User: How can a binder cover exposed hydrophobic side chains while also satisfying the charges around them? That is the problem at this site on a rhodanese domain-containing protein from Eggerthellales.

Target: MAAQIVDAQFVRSHIGKLPIIDVRPAELYDEGHIPTAINVCVADFDRYGAEEADEFSKECRRHAFTEECPIIVYCQVGRHAKQACDLLEAEGYQHLYLYLGSFDDWASDPENPIEK

Starting minibinder, 70 residues: SPSVSPEERRRVLDEARRLLPGERAREAIEILESFPDEDWVAFMRTVGRRGLLAPLENLLEVFGPERRRQ

In silico complex, binder last:
Amino acid sequence: MAAQIVDAQFVRSHIGKLPIIDVRPAELYDEGHIPTAINVCVADFDRYGAEEADEFSKECRRHAFTEECPIIVYCQVGRHAKQACDLLEAEGYQHLYLYLGSFDDWASDPENPIEK
Amino acid sequence: SPSVSPEERRRVLDEARRLLPGERAREAIEILESFPDEDWVAFMRTVGRRGLLAPLENLLEVFGPERRRQ
Repeated sequence: MAAQIVDAQFVRSHIGKLPIIDVRPAELYDEGHIPTAINVCVADFDRYGAEEADEFSKECRRHAFTEECPIIVYCQVGRHAKQACDLLEAEGYQHLYLYLGSFDDWASDPENPIEK
Repeated sequence: SPSVSPEERRRVLDEARRLLPGERAREAIEILESFPDEDWVAFMRTVGRRGLLAPLENLLEVFGPERRRQ
């Protein structure tokens, strides 16, 4: 099932209601992230060949992100979030929301909360 | 469920042709024409805040062909 695109309003309205995965490097996450987001850097897994989806999904499951759970996924500009969604979809995740504009879009509006 | 009318979609595609170089415009149009209604709605909410160009460039970054960075 292809990930559904969502915008900043959808993300704001679901903070604390849906899991949010920030797939950026930890350094960017530490500088600021969407409230409640958990960091799982997808780039750490994209060099492991045919097993990268399995290893990435195992790390997501450690944070209790199950295949049936709706999950919001974002990165800096959206490309790595798309990659993460593709990996999770390959592992049976059914309800993925891709935040298209990702953190650049989020940070463009000063009213959006940022957690450190 | 909200939707984006065919007339508004056409206007957006026409504007994409004016804002982007021809190859990039064609790629963006192919992506947008593949979108289900929900994706159009999310895209247009972003356009309403930021204008059309930045969301189009983001769309190409996310869904467009991989390219070598220059």

Model: The target offers nonpolar I5, V6 and L100, alongside acidic D7, D105 and D109 and basic R79 and K82. The binder faces them mainly with helices 3 and 4. All structures and binding effects here are computed, with no experimental test. Each mutation is made in the template, meaning the best binder so far.

User: What is the net effect of E to S at position 61?

Model: A large predicted loss in binding. Binder E61 lies against target R79 and forms a salt bridge with it. Serine is short and neutral, so it probably cannot maintain that pairing, and no reliable bound arrangement emerges.

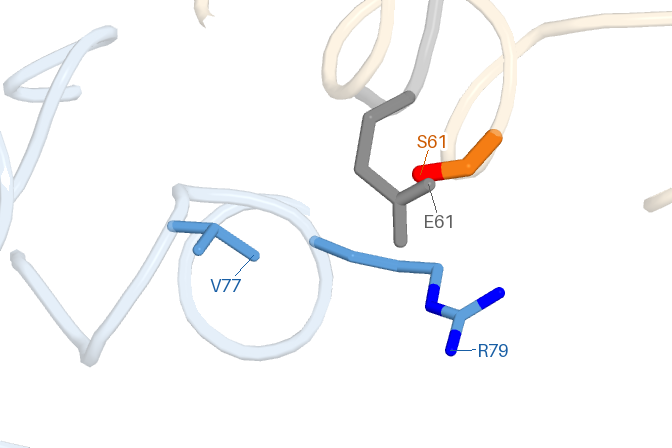
E to S at position 61, overlaid on the template's pose near target V77 and R79, with the old side chain gray, the new orange and target residues blue. Dashes in these pictures mark polar contacts in a single prediction; only those that persist from model to model count as bonds in the text.

User: Assume R to G at position 50 and E to P at position 61. Is binding predicted to drop?

Model: Yes, sharply, and the binder's placement becomes uncertain. The side chains pairing with target D105 and R79 both go, and glycine and proline can destabilize helices. Their separate effects are unknown.

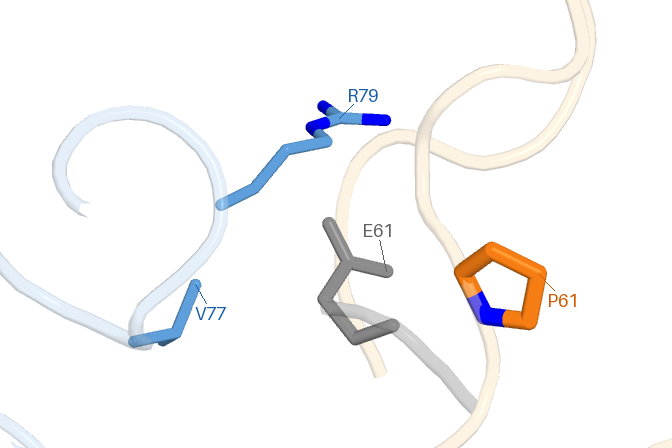
E to P at position 61, overlaid on the template's pose near target V77 and R79.

User: Good or bad for binding: R to E at position 50?

Model: Very bad, by prediction, with no dependable docking. Binder R50 forms a salt bridge with target D105, so reversing its charge likely turns attraction into repulsion.

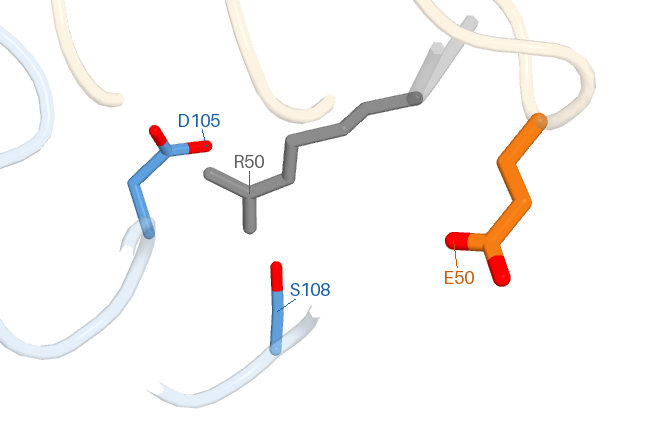
R to E at position 50, overlaid on the template's pose near target D105 and S108.

User: Do L to F at position 59 and F to I at position 63 give better affinity?

Model: No, far poorer predicted affinity, and an uncertain complex. Binder L59 only grazes target L100, while binder F63 rests against target I5 and K82. Moving the aromatic ring may spoil that fit, though either mutation could be responsible.

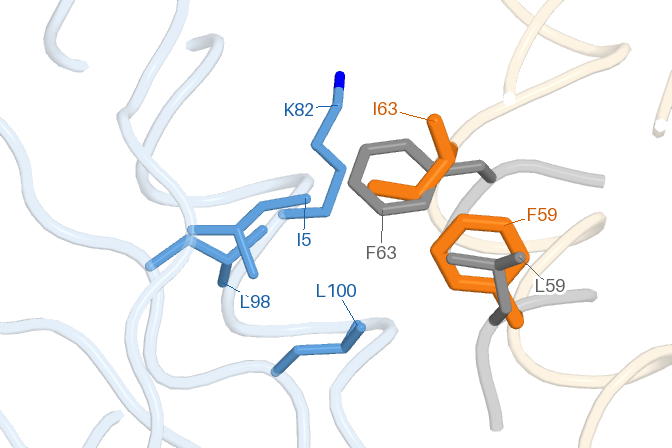
L to F at position 59 and F to I at position 63, with target I5, K82, L98 and L100.

User: What is the net effect of F to V at position 63 alone?

Model: A large predicted loss, leaving no trustworthy placement. Valine is still hydrophobic, but probably too small to span target I5 and K82 as the ring does.

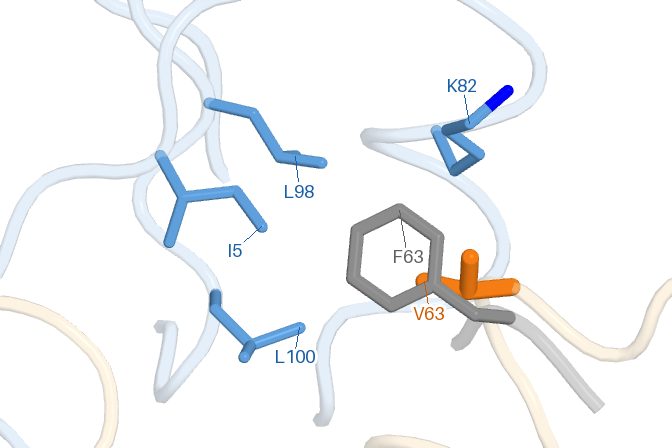
F to V at position 63, with target I5, K82, L98 and L100.

User: Suppose R to M at position 49 and R to A at position 50. Does predicted binding fall?

Model: Yes, steeply. Both binder arginines form salt bridges with target D105. Neutral replacements would leave that acid without either partner, which may explain why the design docks unconvincingly.

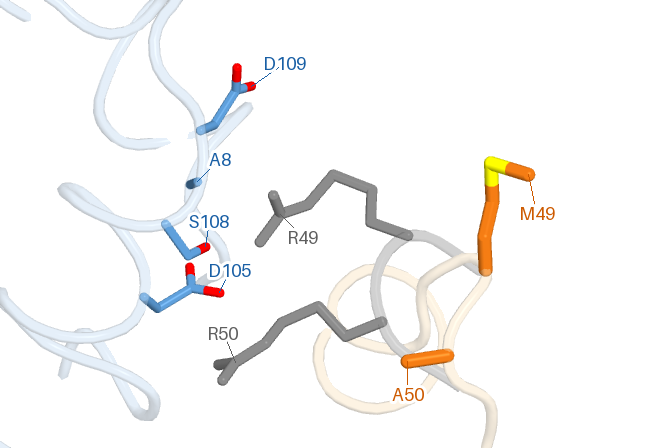
R to M at position 49 and R to A at position 50, overlaid on the template's pose near target A8, D105, S108 and D109.

User: Is F to K at position 63 good or bad?

Model: Bad, with much weaker binding expected and no clear bound position. Lysine gives up the ring's broad contact with target I5 and would put positive charge near target K82.

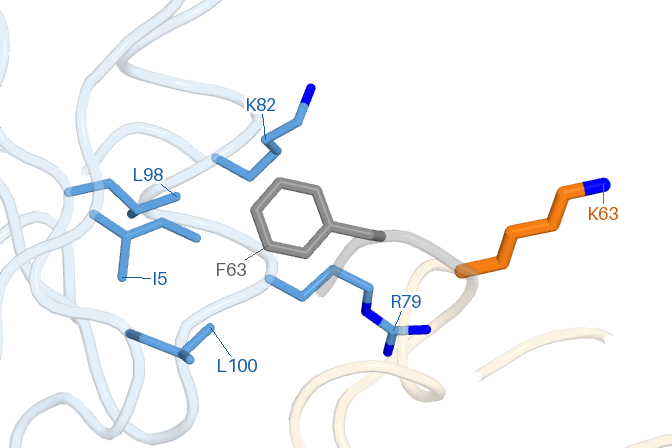
F to K at position 63, overlaid on the template's pose near target I5, R79, K82, L98 and L100.

User: Does N to S at position 58 improve on the template's affinity?

Model: No, predicted affinity is poorer. Serine still touches target L100 but loses asparagine's hydrogen bond to the target V77 backbone, presumably for lack of reach. Binder D39 also loses its hydrogen bond to the target I5 backbone.

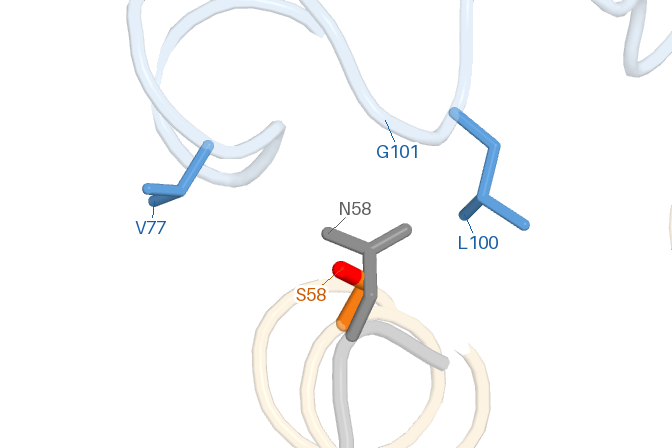
N to S at position 58, with target V77, L100 and G101.

User: What is the net result of A to H at position 42 with V to W at position 62?

Model: A large computed loss in binding, without a reliable complex. Binder A42 nestles against target I5 and V6, and binder V62 against target G78, K82 and L100. Larger rings could crowd either spot.

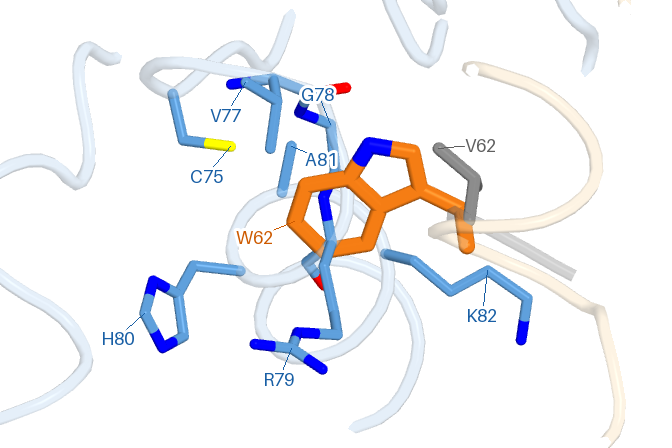
V to W at position 62, overlaid on the template's pose near target C75 and V77 through K82.

User: Assume only A to R at position 42. Is binding expected to drop?

Model: Yes, greatly, and the docking is unresolved. Alanine's methyl group suits nonpolar target I5 and V6, where a long, charged arginine probably fits poorly.

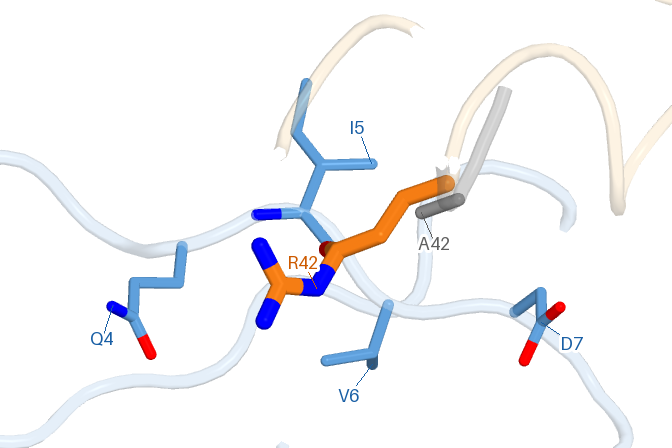
A to R at position 42, with target Q4, I5, V6 and D7.

User: Good or bad: T to L at position 46?

Model: Good: predicted binding improves, and this design becomes the template. Threonine only brushes target D7 and D105, whereas leucine sits against target L100, G101 and D105. Its longer nonpolar side chain plausibly fills unused space, and leucine also suits helices better.

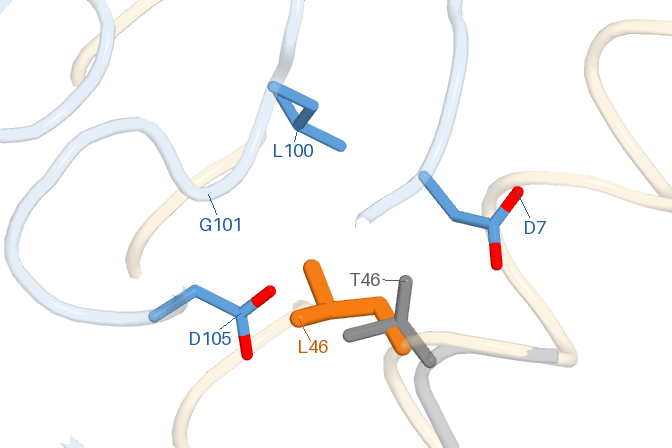
T to L at position 46, with target D7, L100, G101 and D105.

User: Does E to D at position 61 give better affinity than this template?

Model: No, much poorer modelled affinity. Binder D61 makes a backbone hydrogen bond to target R79, but glutamate's salt bridge and packing disappear. The charge is unchanged, so reach appears to matter, down to one methylene group.

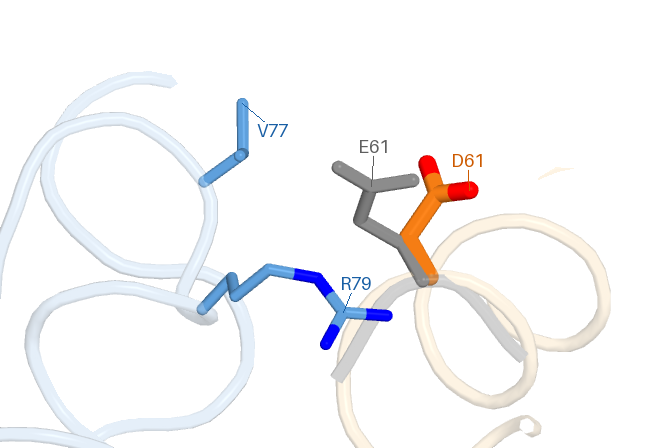
E to D at position 61, with target V77 and R79.

User: What is the net effect of R to H at position 50 plus V to W at position 62?

Model: A heavy predicted loss, with no credible placement. Mostly neutral histidine is a poor salt-bridge partner for target D105, and tryptophan may overfill valine's space by target G78, K82 and L100. Neither mutation is tried alone.

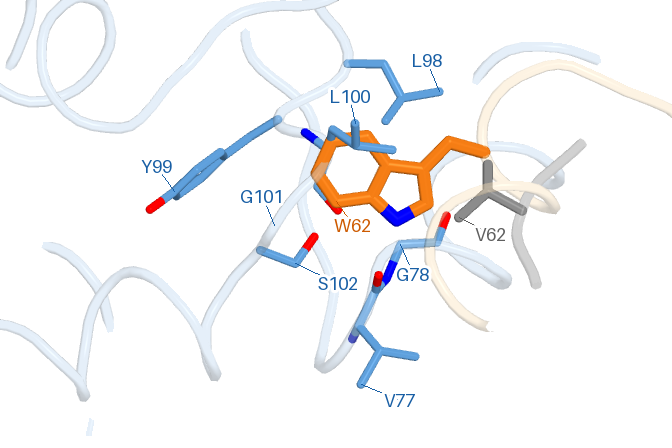
V to W at position 62, overlaid on the template's pose near target V77, G78 and L98 through S102.

User: With R to H at position 49, is binding predicted to drop?

Model: Yes, substantially. In the current template, binder R49 forms salt bridges with target D105 and D109, and hydrogen bonds with target S108 and the D105 backbone. Histidine holds no lasting contact, probably lacking both length and charge.

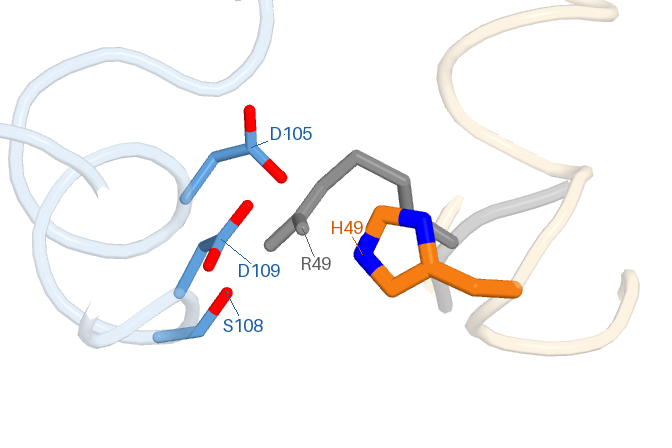
R to H at position 49, with target D105, S108 and D109.

User: Good or bad: E to D at position 38 with R to S at position 49?

Model: Very bad for predicted binding. Binder E38 rests on target Q4, while aspartate merely skims Q4 and I5. Serine loses the arginine's network, and binder N58 loses contact with target L100. The previous design suggests that losing arginine could suffice.

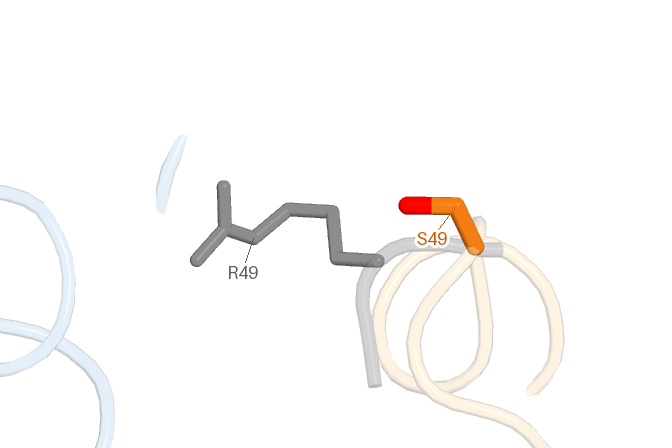
R to S at position 49, with the old binder overlaid on the new pose and no target residue close enough to draw.

User: Do L to P at position 52 and P to M at position 55 give better affinity?

Model: Yes, far better predicted affinity, and both enter the template. Methionine reaches target L100, where proline made no consistent contact, while position 52 stays off the target. Binder L46, R50 and F63 gain packing against target D7, D105 and L98 respectively, although binder L46 leaves target D105 and binder N58 no longer rests on target L100. Added hydrophobic contact may help, as may relocating proline within helix 4.

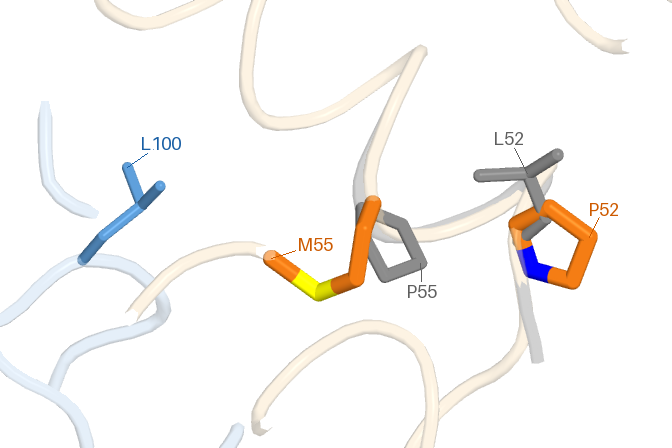
L to P at position 52 and P to M at position 55, with target L100.

User: What is the net effect of M to I at position 55?

Model: A predicted loss. Isoleucine does not keep the contact with target L100, and binder R50 loses its packing against target D105. Methionine's longer, flexible chain seems to supply something hydrophobicity alone cannot.

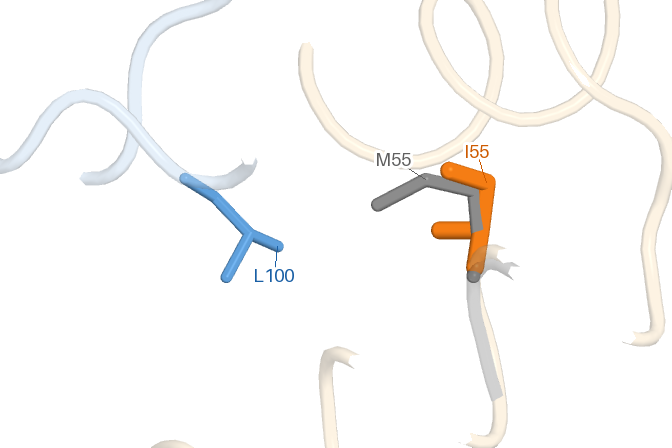
M to I at position 55, with target L100.

User: Assume A to S at position 25. Does binding drop?

Model: No, it is predicted to stay about level, and the template is kept. Neither side chain at this helix 2 position engages the target steadily.

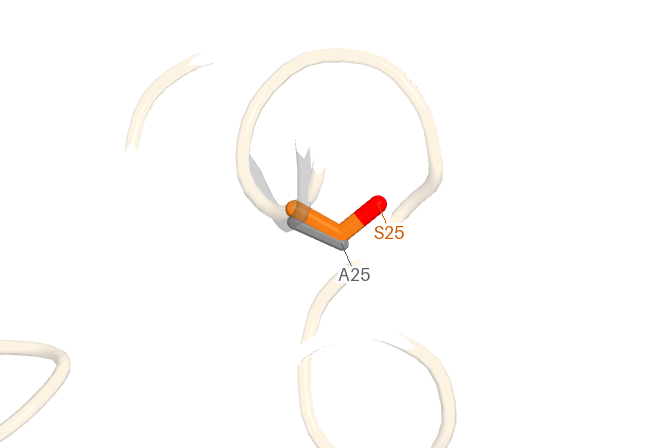
A to S at position 25, with no target residue close enough to draw.

User: Which design is best overall, and what does this target want?

Model: The best carries T to L at position 46, L to P at position 52 and P to M at position 55. It is predicted to bind far better than the start, with a confidently modelled interface.

Final sequence: SPSVSPEERRRVLDEARRLLPGERAREAIEILESFPDEDWVAFMRLVGRRGPLAMLENLLEVFGPERRRQ

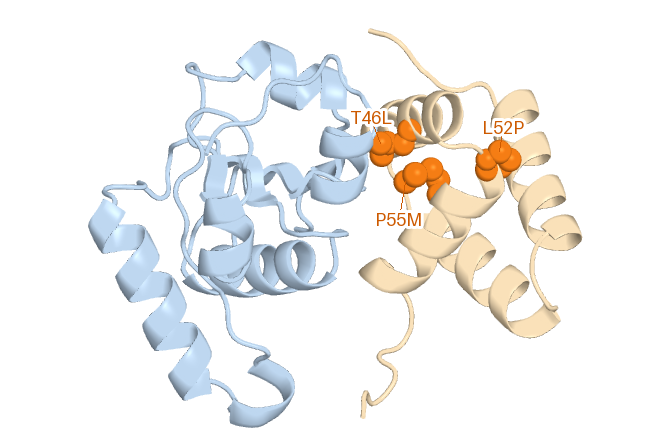
The final complex, with the target pale blue, the binder pale orange and side chains differing from the start as orange spheres.

The predictions favor a closely fitted hydrophobic center. Binder F43, L46, M55 and V62 surround target L100, small binder A42 meets target I5 and V6, and aromatic binder F63 spans target I5, K82 and L98.

Around that center, they favor polar side chains with enough reach: binder R49 and R50 for the target's acidic patch around D105, binder E61 for target R79, and binder D39 and N58 for hydrogen bonds to the target backbone.

They disfavor removing or reversing the charges at binder positions 49 and 50, shortening 58 or 61, replacing the ring at 63, and isoleucine in place of methionine at 55. Bulky polar residues at 42 also fare poorly, as does tryptophan at 62, though it appears only alongside other mutations.